Nanobody substitutions against a cysteine-rich CPCC domain

A tyrosine on a strand of the target, enclosed by nanobody framework and CDR3 side chains, was the landmark of this site. The target was a cysteine-rich CPCC domain-containing protein from Paraglaciecola. All structures and binding effects here were computed, not measured.

Target sequence: MSEISGEPATLFACPCCHYRTLTSQGAYEICTVCFWEDDGASEPDDNSSPNHMSVAQGQINFAKFGACDRDMLNHVDPEGKHKYLRASH

Starting nanobody: QVQLQESGGGLVQPGGSLRLSCAASGFTFSTAFMRWYRQAPGEEREFVAFISDDGSTINYADSVKGRFTISRDNGKNTLYLQMNSLKPEDTAVYFCVAHIFYQPSSWGQGTQVTVSS

The predicted pose of the binder on its target:
Amino acid sequence: MSEISGEPATLFACPCCHYRTLTSQGAYEICTVCFWEDDGASEPDDNSSPNHMSVAQGQINFAKFGACDRDMLNHVDPEGKHKYLRASH
Amino acid sequence: QVQLQESGGGLVQPGGSLRLSCAASGFTFSTAFMRWYRQAPGEEREFVAFISDDGSTINYADSVKGRFTISRDNGKNTLYLQMNSLKPEDTAVYFCVAHIFYQPSSWGQGTQVTVSS
Repeated sequence: MSEISGEPATLFACPCCHYRTLTSQGAYEICTVCFWEDDGASEPDDNSSPNHMSVAQGQINFAKFGACDRDMLNHVDPEGKHKYLRASH
Repeated sequence: QVQLQESGGGLVQPGGSLRLSCAASGFTFSTAFMRWYRQAPGEEREFVAFISDDGSTINYADSVKGRFTISRDNGKNTLYLQMNSLKPEDTAVYFCVAHIFYQPSSWGQGTQVTVSS
């Protein structure tokens, strides 16, 4: 689904976990569900400097242990998956 | 409103040191996650260092590990970057970045670091 300007409550899907946690795209916002920093990397093979990995690796990590990076596990919102819709991927 | 003001940049010779400061106001500094980014002319922004709200998690770009140290003083609402063993490739504008959940990151105006003989 395409989001058009003028939709003030629309959240964007995090490229890593697909939860709609981001208020904008590519604005260096941190996803509260997986702790991915959205630097504009979006394709699976895109490397993300602040996250130290590709988007695909972050997706694998989230599926495996619940954050984009094991070092960030203590910082994710443990109730985050219940607060946000997950976009299809 | 969120304000971030970097200082401490300047001209330094290769091998030298600088300490950057970022004074923060307009938000609860102790709950924000902080980063340093840098940008050289014609280049994309490059991640430099990260520090969690309580300082318990710290990460660096590989290019600066062992030379740069990020720190924070939550009592003074100030973020720091100690830069040692500076190289010409460290030449850039350095930005203090505050991550406050549920909004885009807030960026300072930047401070110029120039490493040149």

Numbering is sequential along each chain, not an antibody scheme. That target tyrosine, Tyr28, lay alongside a nonpolar patch at Ile30 and Phe35 and the acidic Glu37, while target helices contributed Pro50, Met72 and His75. Each design was made from and compared with the working design, the best so far, initially the starting nanobody.

1. Binder phenylalanine 50 went to aspartate and tyrosine 102 to leucine. Phe50 in CDR2 had rested against target Phe35 and Met72, and Tyr102 in CDR3 against Thr32. With these substitutions, engagement was predicted to be impaired. The binder shifted, with Asp50 hydrogen bonding to target His52 and Leu102 meeting Asp77. Removing a ring from nonpolar neighbours plausibly contributed.

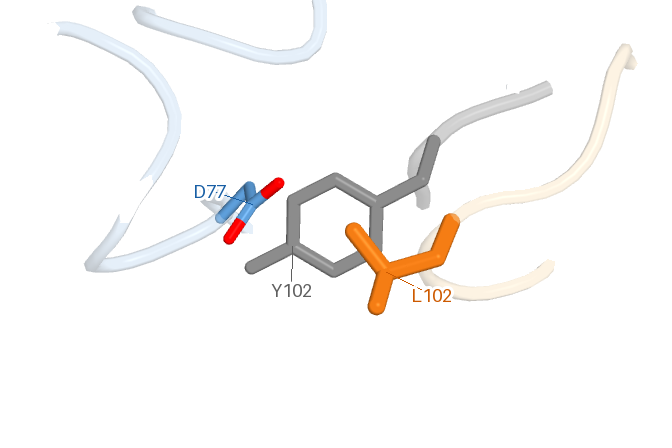
Tyrosine 102 to leucine near target Asp77, with the old binder overlaid on the new pose (old side chain gray, new orange, target blue). The close-ups each come from a single predicted structure, whose polar contacts are dashed; only those that persist from model to model count as bonds in the text.

2. Binder threonine 57 went to isoleucine and glutamine 103 to serine. Thr57 in CDR2 had touched target Met72 and hydrogen bonded to His75, while Gln103 in CDR3 grazed Thr23 and Glu29. The pair was predicted to leave binding far weaker. No reliable pose emerged, so blaming the lost threonine hydroxyl remained a guess.

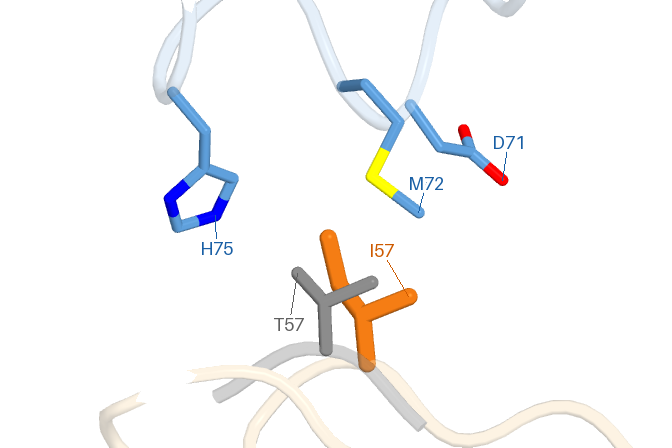
Threonine 57 to isoleucine beside target Asp71, Met72 and His75.

3. In CDR3, glutamine 103 went to asparagine and proline 104 to leucine. Both had only brushed the target around Thr23 and Glu29. This design was worth a look because it weakened modelled binding. Asn103 bonded to the target backbone at Thr21 and Ile30, but Leu104 found no lasting partner and binder Phe101 left target Ile30 and Thr32. The loop may have traded useful packing for polar contacts.

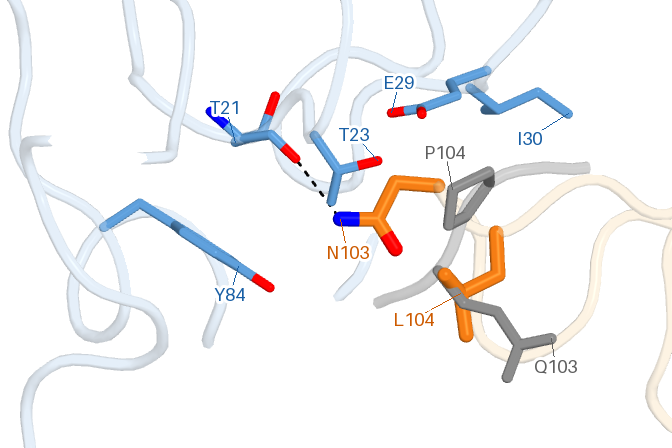
Glutamine 103 to asparagine and proline 104 to leucine near target Thr21, Glu29 and Ile30, with the old binder overlaid on the new pose.

4. Binder phenylalanine 50 went to leucine and serine 105 to tyrosine. Phe50 had covered target Phe35 and Met72, and Ser105 in CDR3 had lain against Tyr28, bonding to its backbone. Once the binder took on both, expected engagement fell sharply. The complex could not be modelled with confidence, though crowding at 105 or thinner packing at 50 could have been responsible.

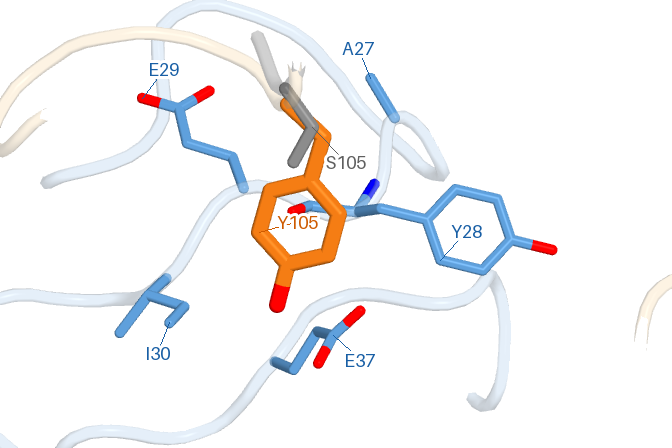
Serine 105 to tyrosine, placed on the earlier pose near target Ala27 and Tyr28.

5. Binder phenylalanine 33 went to methionine and tyrosine 102 to lysine. Phe33 in CDR1 had contacted target Phe35 and His75, and Tyr102 had met Thr32. By prediction, these left the binder holding less tightly. Met33 kept the same partners, whereas Lys102 merely skimmed target Thr23, Glu29 and Tyr84. Flexible chains perhaps packed less well than the rigid rings they replaced.

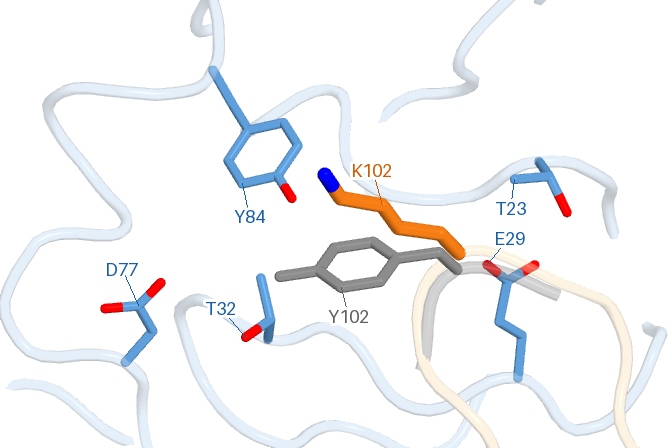
Tyrosine 102 to lysine among target Thr23, Glu29, Thr32 and Tyr84.

6. Binder phenylalanine 33, the neighbour of target Phe35 and His75, went to leucine alone. The substitution was informative because it lowered predicted affinity by itself. Leu33 retained Phe35 but no longer reached His75, and binder His99 lost its hold on target Tyr28. Leucine seemed too short to span what the ring had covered.

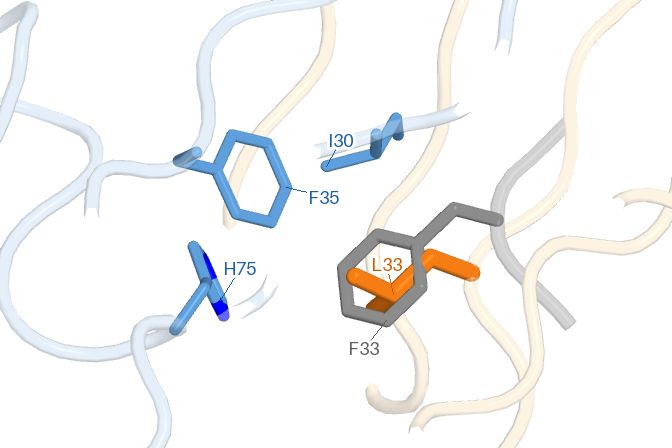
Phenylalanine 33 to leucine facing target Ile30, Phe35 and His75.

7. Binder serine 52 went to threonine and tyrosine 102 to proline. Ser52 in CDR2 had touched target His75, and Tyr102 had touched Thr32. With this pair, computed engagement suffered. Thr52 added contact with target Met72, but Pro102 had no steady partner, and binder His99 moved from target Tyr28 toward Glu29 and Ile30. Proline's constrained backbone may have reshaped CDR3.

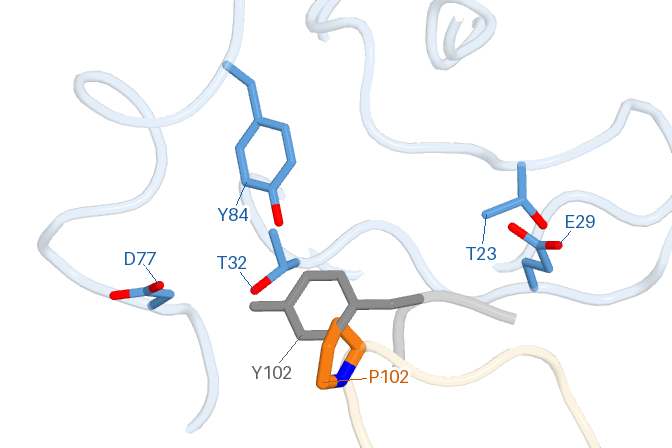
Tyrosine 102 to proline near target Thr32 and Tyr84.

8. Binder phenylalanine 33 went to tyrosine and tyrosine 102 to histidine. The former had leaned on target Phe35 and His75, the latter on Thr32. Together they were predicted to make binding tighter. Both kept their packing, while Tyr33 added a hydrogen bond to target His75 and His102 to Tyr84. Gaining polar partners without sacrificing rings probably helped, though neither substitution was isolated. Both entered the working design.

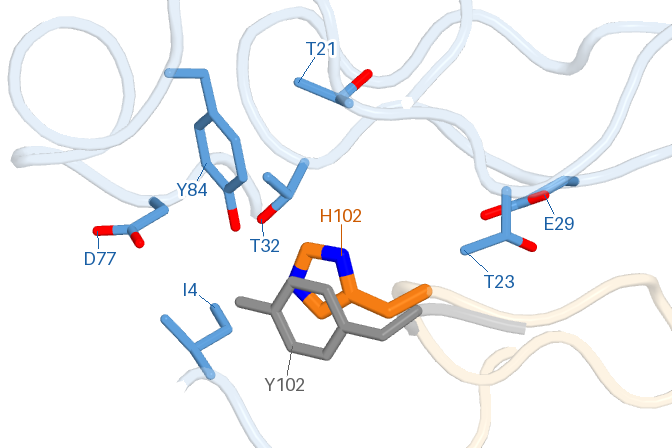
Tyrosine 102 to histidine near target Thr32 and Tyr84.

9. Binder tyrosine 33 went to aspartate and serine 52 to glutamate. Tyr33 had engaged target Phe35 and His75, with Ser52 also beside His75. The design was notable for a large drop in predicted binding. It gave no trustworthy pose. Neighbouring carboxylates, costly to strip of water, were probably a poor match for this largely aromatic patch.

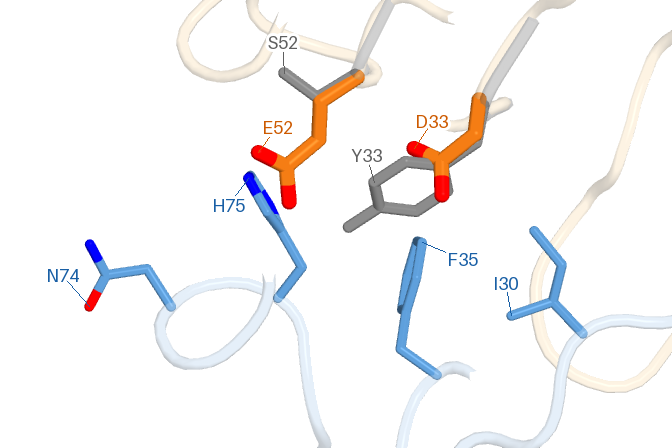
Tyrosine 33 to aspartate and serine 52 to glutamate, placed on the earlier pose near target Phe35 and His75.

10. Binder histidine 102 went back to tyrosine and serine 105 to glutamine. His102 had met target Thr32 and Tyr84, while Ser105 bonded to the Ala27 backbone and touched Tyr28. With both in place, engagement was expected to be severely impaired. No dependable pose was available to explain it. Since the starting binder had accommodated Tyr102, bulk at 105 was the likelier cause.

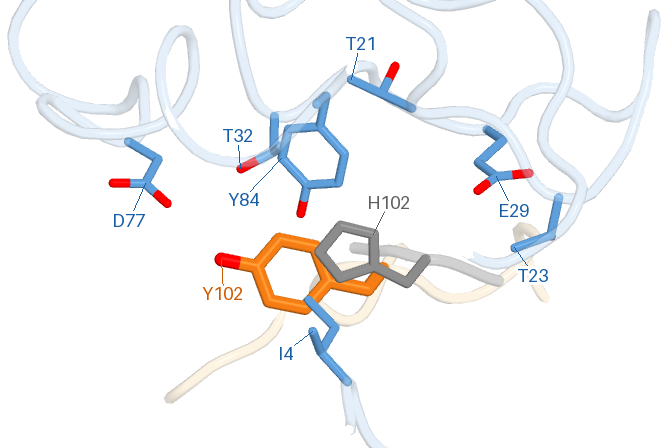
Histidine 102 to tyrosine, placed on the earlier pose near target Thr32 and Tyr84.

11. Binder arginine 35 went to lysine and serine 105 to valine. Arg35 in CDR1 had formed a salt bridge with target Glu37, and Ser105 had adjoined Ala27 and Tyr28. In the model, these left binding looser. Lys35 kept the bridge and bonded to the target's Tyr28 backbone, but Val105 exchanged the Ala27 hydrogen bonds for contact with Glu29. A branched side chain may have prevented close backbone approach.

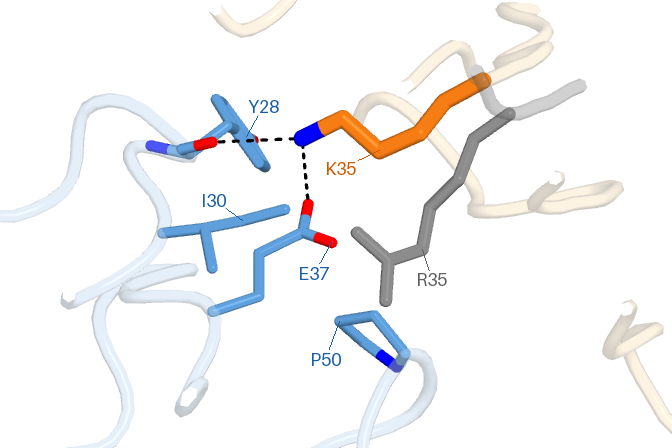
Arginine 35 to lysine beside target Tyr28 and Glu37.

12. Binder serine 105, which had bonded to target Ala27 and rested on Tyr28, went to glycine alone. This merited attention because it improved predicted binding. Gly105 made backbone-to-backbone hydrogen bonds with target Ala27 and Tyr28, and binder Arg35 and Tyr37 reached target Pro50. Removing the side chain apparently let the main chains fit together better. Gly105 joined the working design.

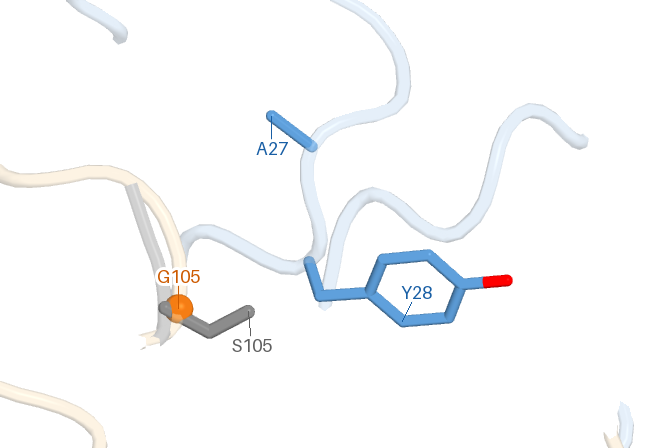
Serine 105 to glycine beside target Ala27 and Tyr28.

13. Binder arginine 35 and aspartate 54 both went to serine. Arg35 had paired with target Glu37 and touched Pro50, while Asp54 in CDR2 grazed His75. When the binder took these on, predicted engagement was enhanced. Ser35 scarcely reached Glu37 and Ser54 had no stable contact, although the backbone of binder Tyr60 gained a hydrogen bond to target His52. The contacts did not readily explain an improvement that cost a salt bridge. Both serines were carried forward.

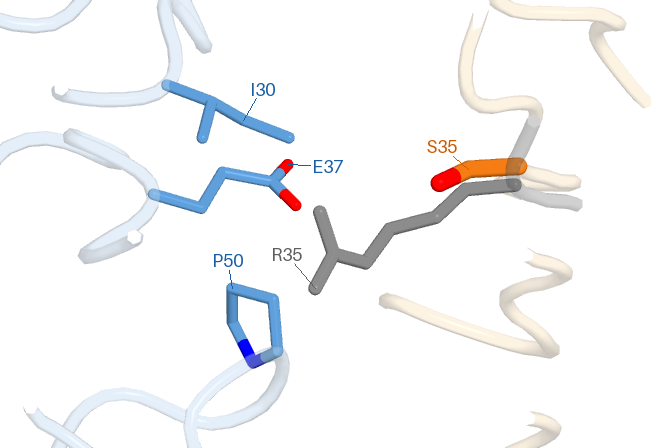
Arginine 35 to serine near target Ile30, Glu37 and Pro50.

14. Binder tyrosine 33 went to leucine and serine 35 to aspartate. Tyr33 had spanned target Phe35 and His75, and Ser35 had just reached Glu37. The calculations had this binder holding far less tightly. Leu33 touched target Ile30 and Phe35 but lost His75, and Asp35 put negative charge next to Glu37. Repulsion and the missing hydrogen bond probably both contributed.

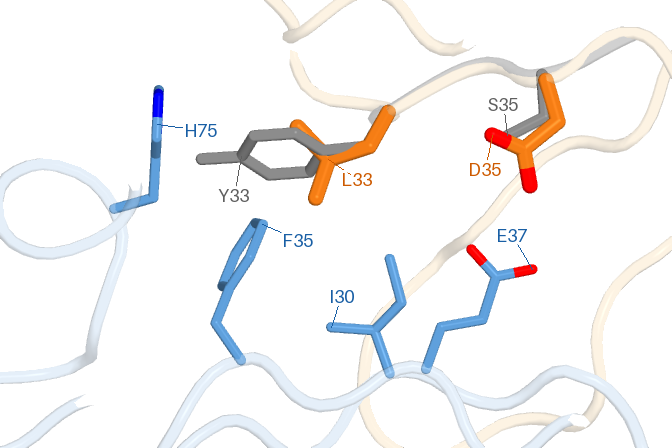
Tyrosine 33 to leucine and serine 35 to aspartate facing target Phe35, Glu37 and His75.

15. Binder tyrosine 33 went back to phenylalanine and glycine 105 to serine. They had hydrogen bonded to target His75 and Ala27, respectively. The pair was instructive because it greatly weakened predicted binding. Phe33 kept its packing without the His75 bond, and binder Thr57 lost packing there too, while Ser105 contacted target Ala27 and Tyr28. A looser hold on His75 may have mattered, but these modest differences hardly explained so large a drop.

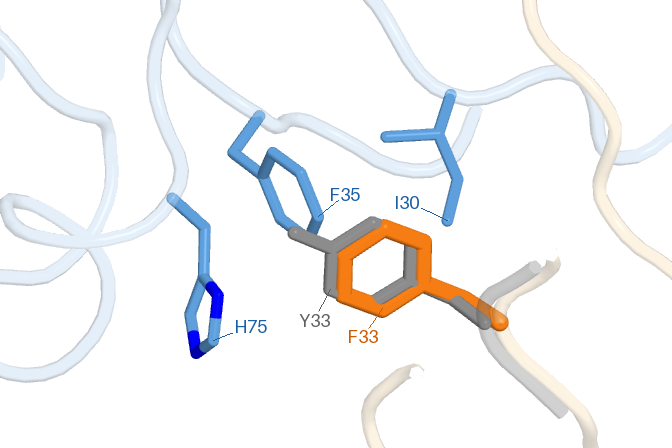
Tyrosine 33 to phenylalanine facing target Ile30, Phe35 and His75.

16. In CDR2, aspartate 53 went to glutamate and threonine 57 to serine. Asp53 had brushed target His75, and Thr57 had touched Met72 and bonded to His75. With these substitutions, engagement was predicted to be roughly preserved. Glu53 stayed peripheral and Ser57 reproduced threonine's contacts, suggesting that the hydroxyl mattered more than the methyl. Neither was carried forward.

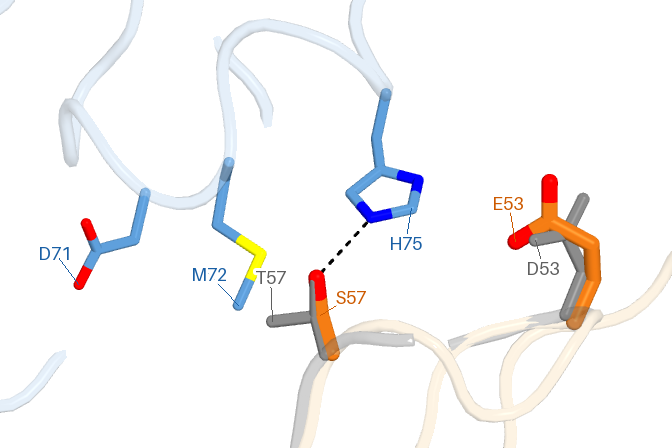
Threonine 57 to serine and aspartate 53 to glutamate near target Asp71, Met72 and His75.

The best overall was design 13, predicted to bind far better than the start, with a confidently modelled interface. It carried Tyr33, Ser35, Ser54, His102 and Gly105.

Final nanobody: QVQLQESGGGLVQPGGSLRLSCAASGFTFSTAYMSWYRQAPGEEREFVAFISDSGSTINYADSVKGRFTISRDNGKNTLYLQMNSLKPEDTAVYFCVAHIFHQPGSWGQGTQVTVSS

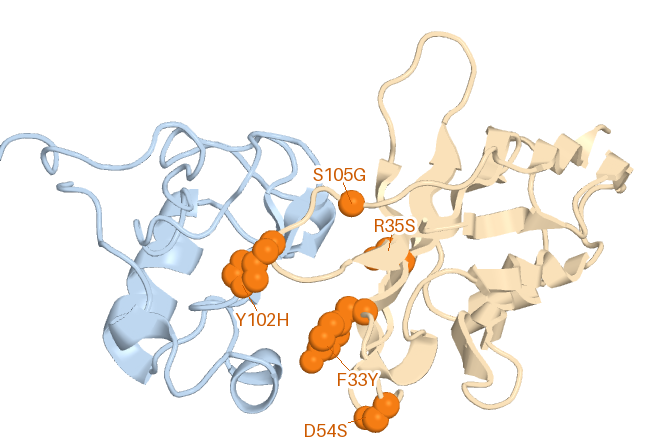
The final complex, with the target pale blue, the binder pale orange and substituted side chains as orange spheres.

The predictions favored rings that both packed and hydrogen bonded: binder Tyr33 against target Phe35 and His75, and binder His102 against target Thr32 and Tyr84. They also favored glycine at binder position 105, beside the target backbone, and apparently a small hydroxyl side chain at 57 and phenylalanine at 50. Neutral serine sufficed at 35, so the salt bridge appeared dispensable.

Other modelled contacts came from positions never varied. Binder Tyr37, Arg45 and Trp107 enclosed target Tyr28, binder Phe47 covered target Pro50 and His52, and binder His99 and Phe101 lay over target Ile30. Although most evidence came from paired substitutions, the predictions argued against nonaromatic residues at binder positions 33, 50 and 102, bulk at 105, and new acidic side chains facing target Phe35 or Glu37.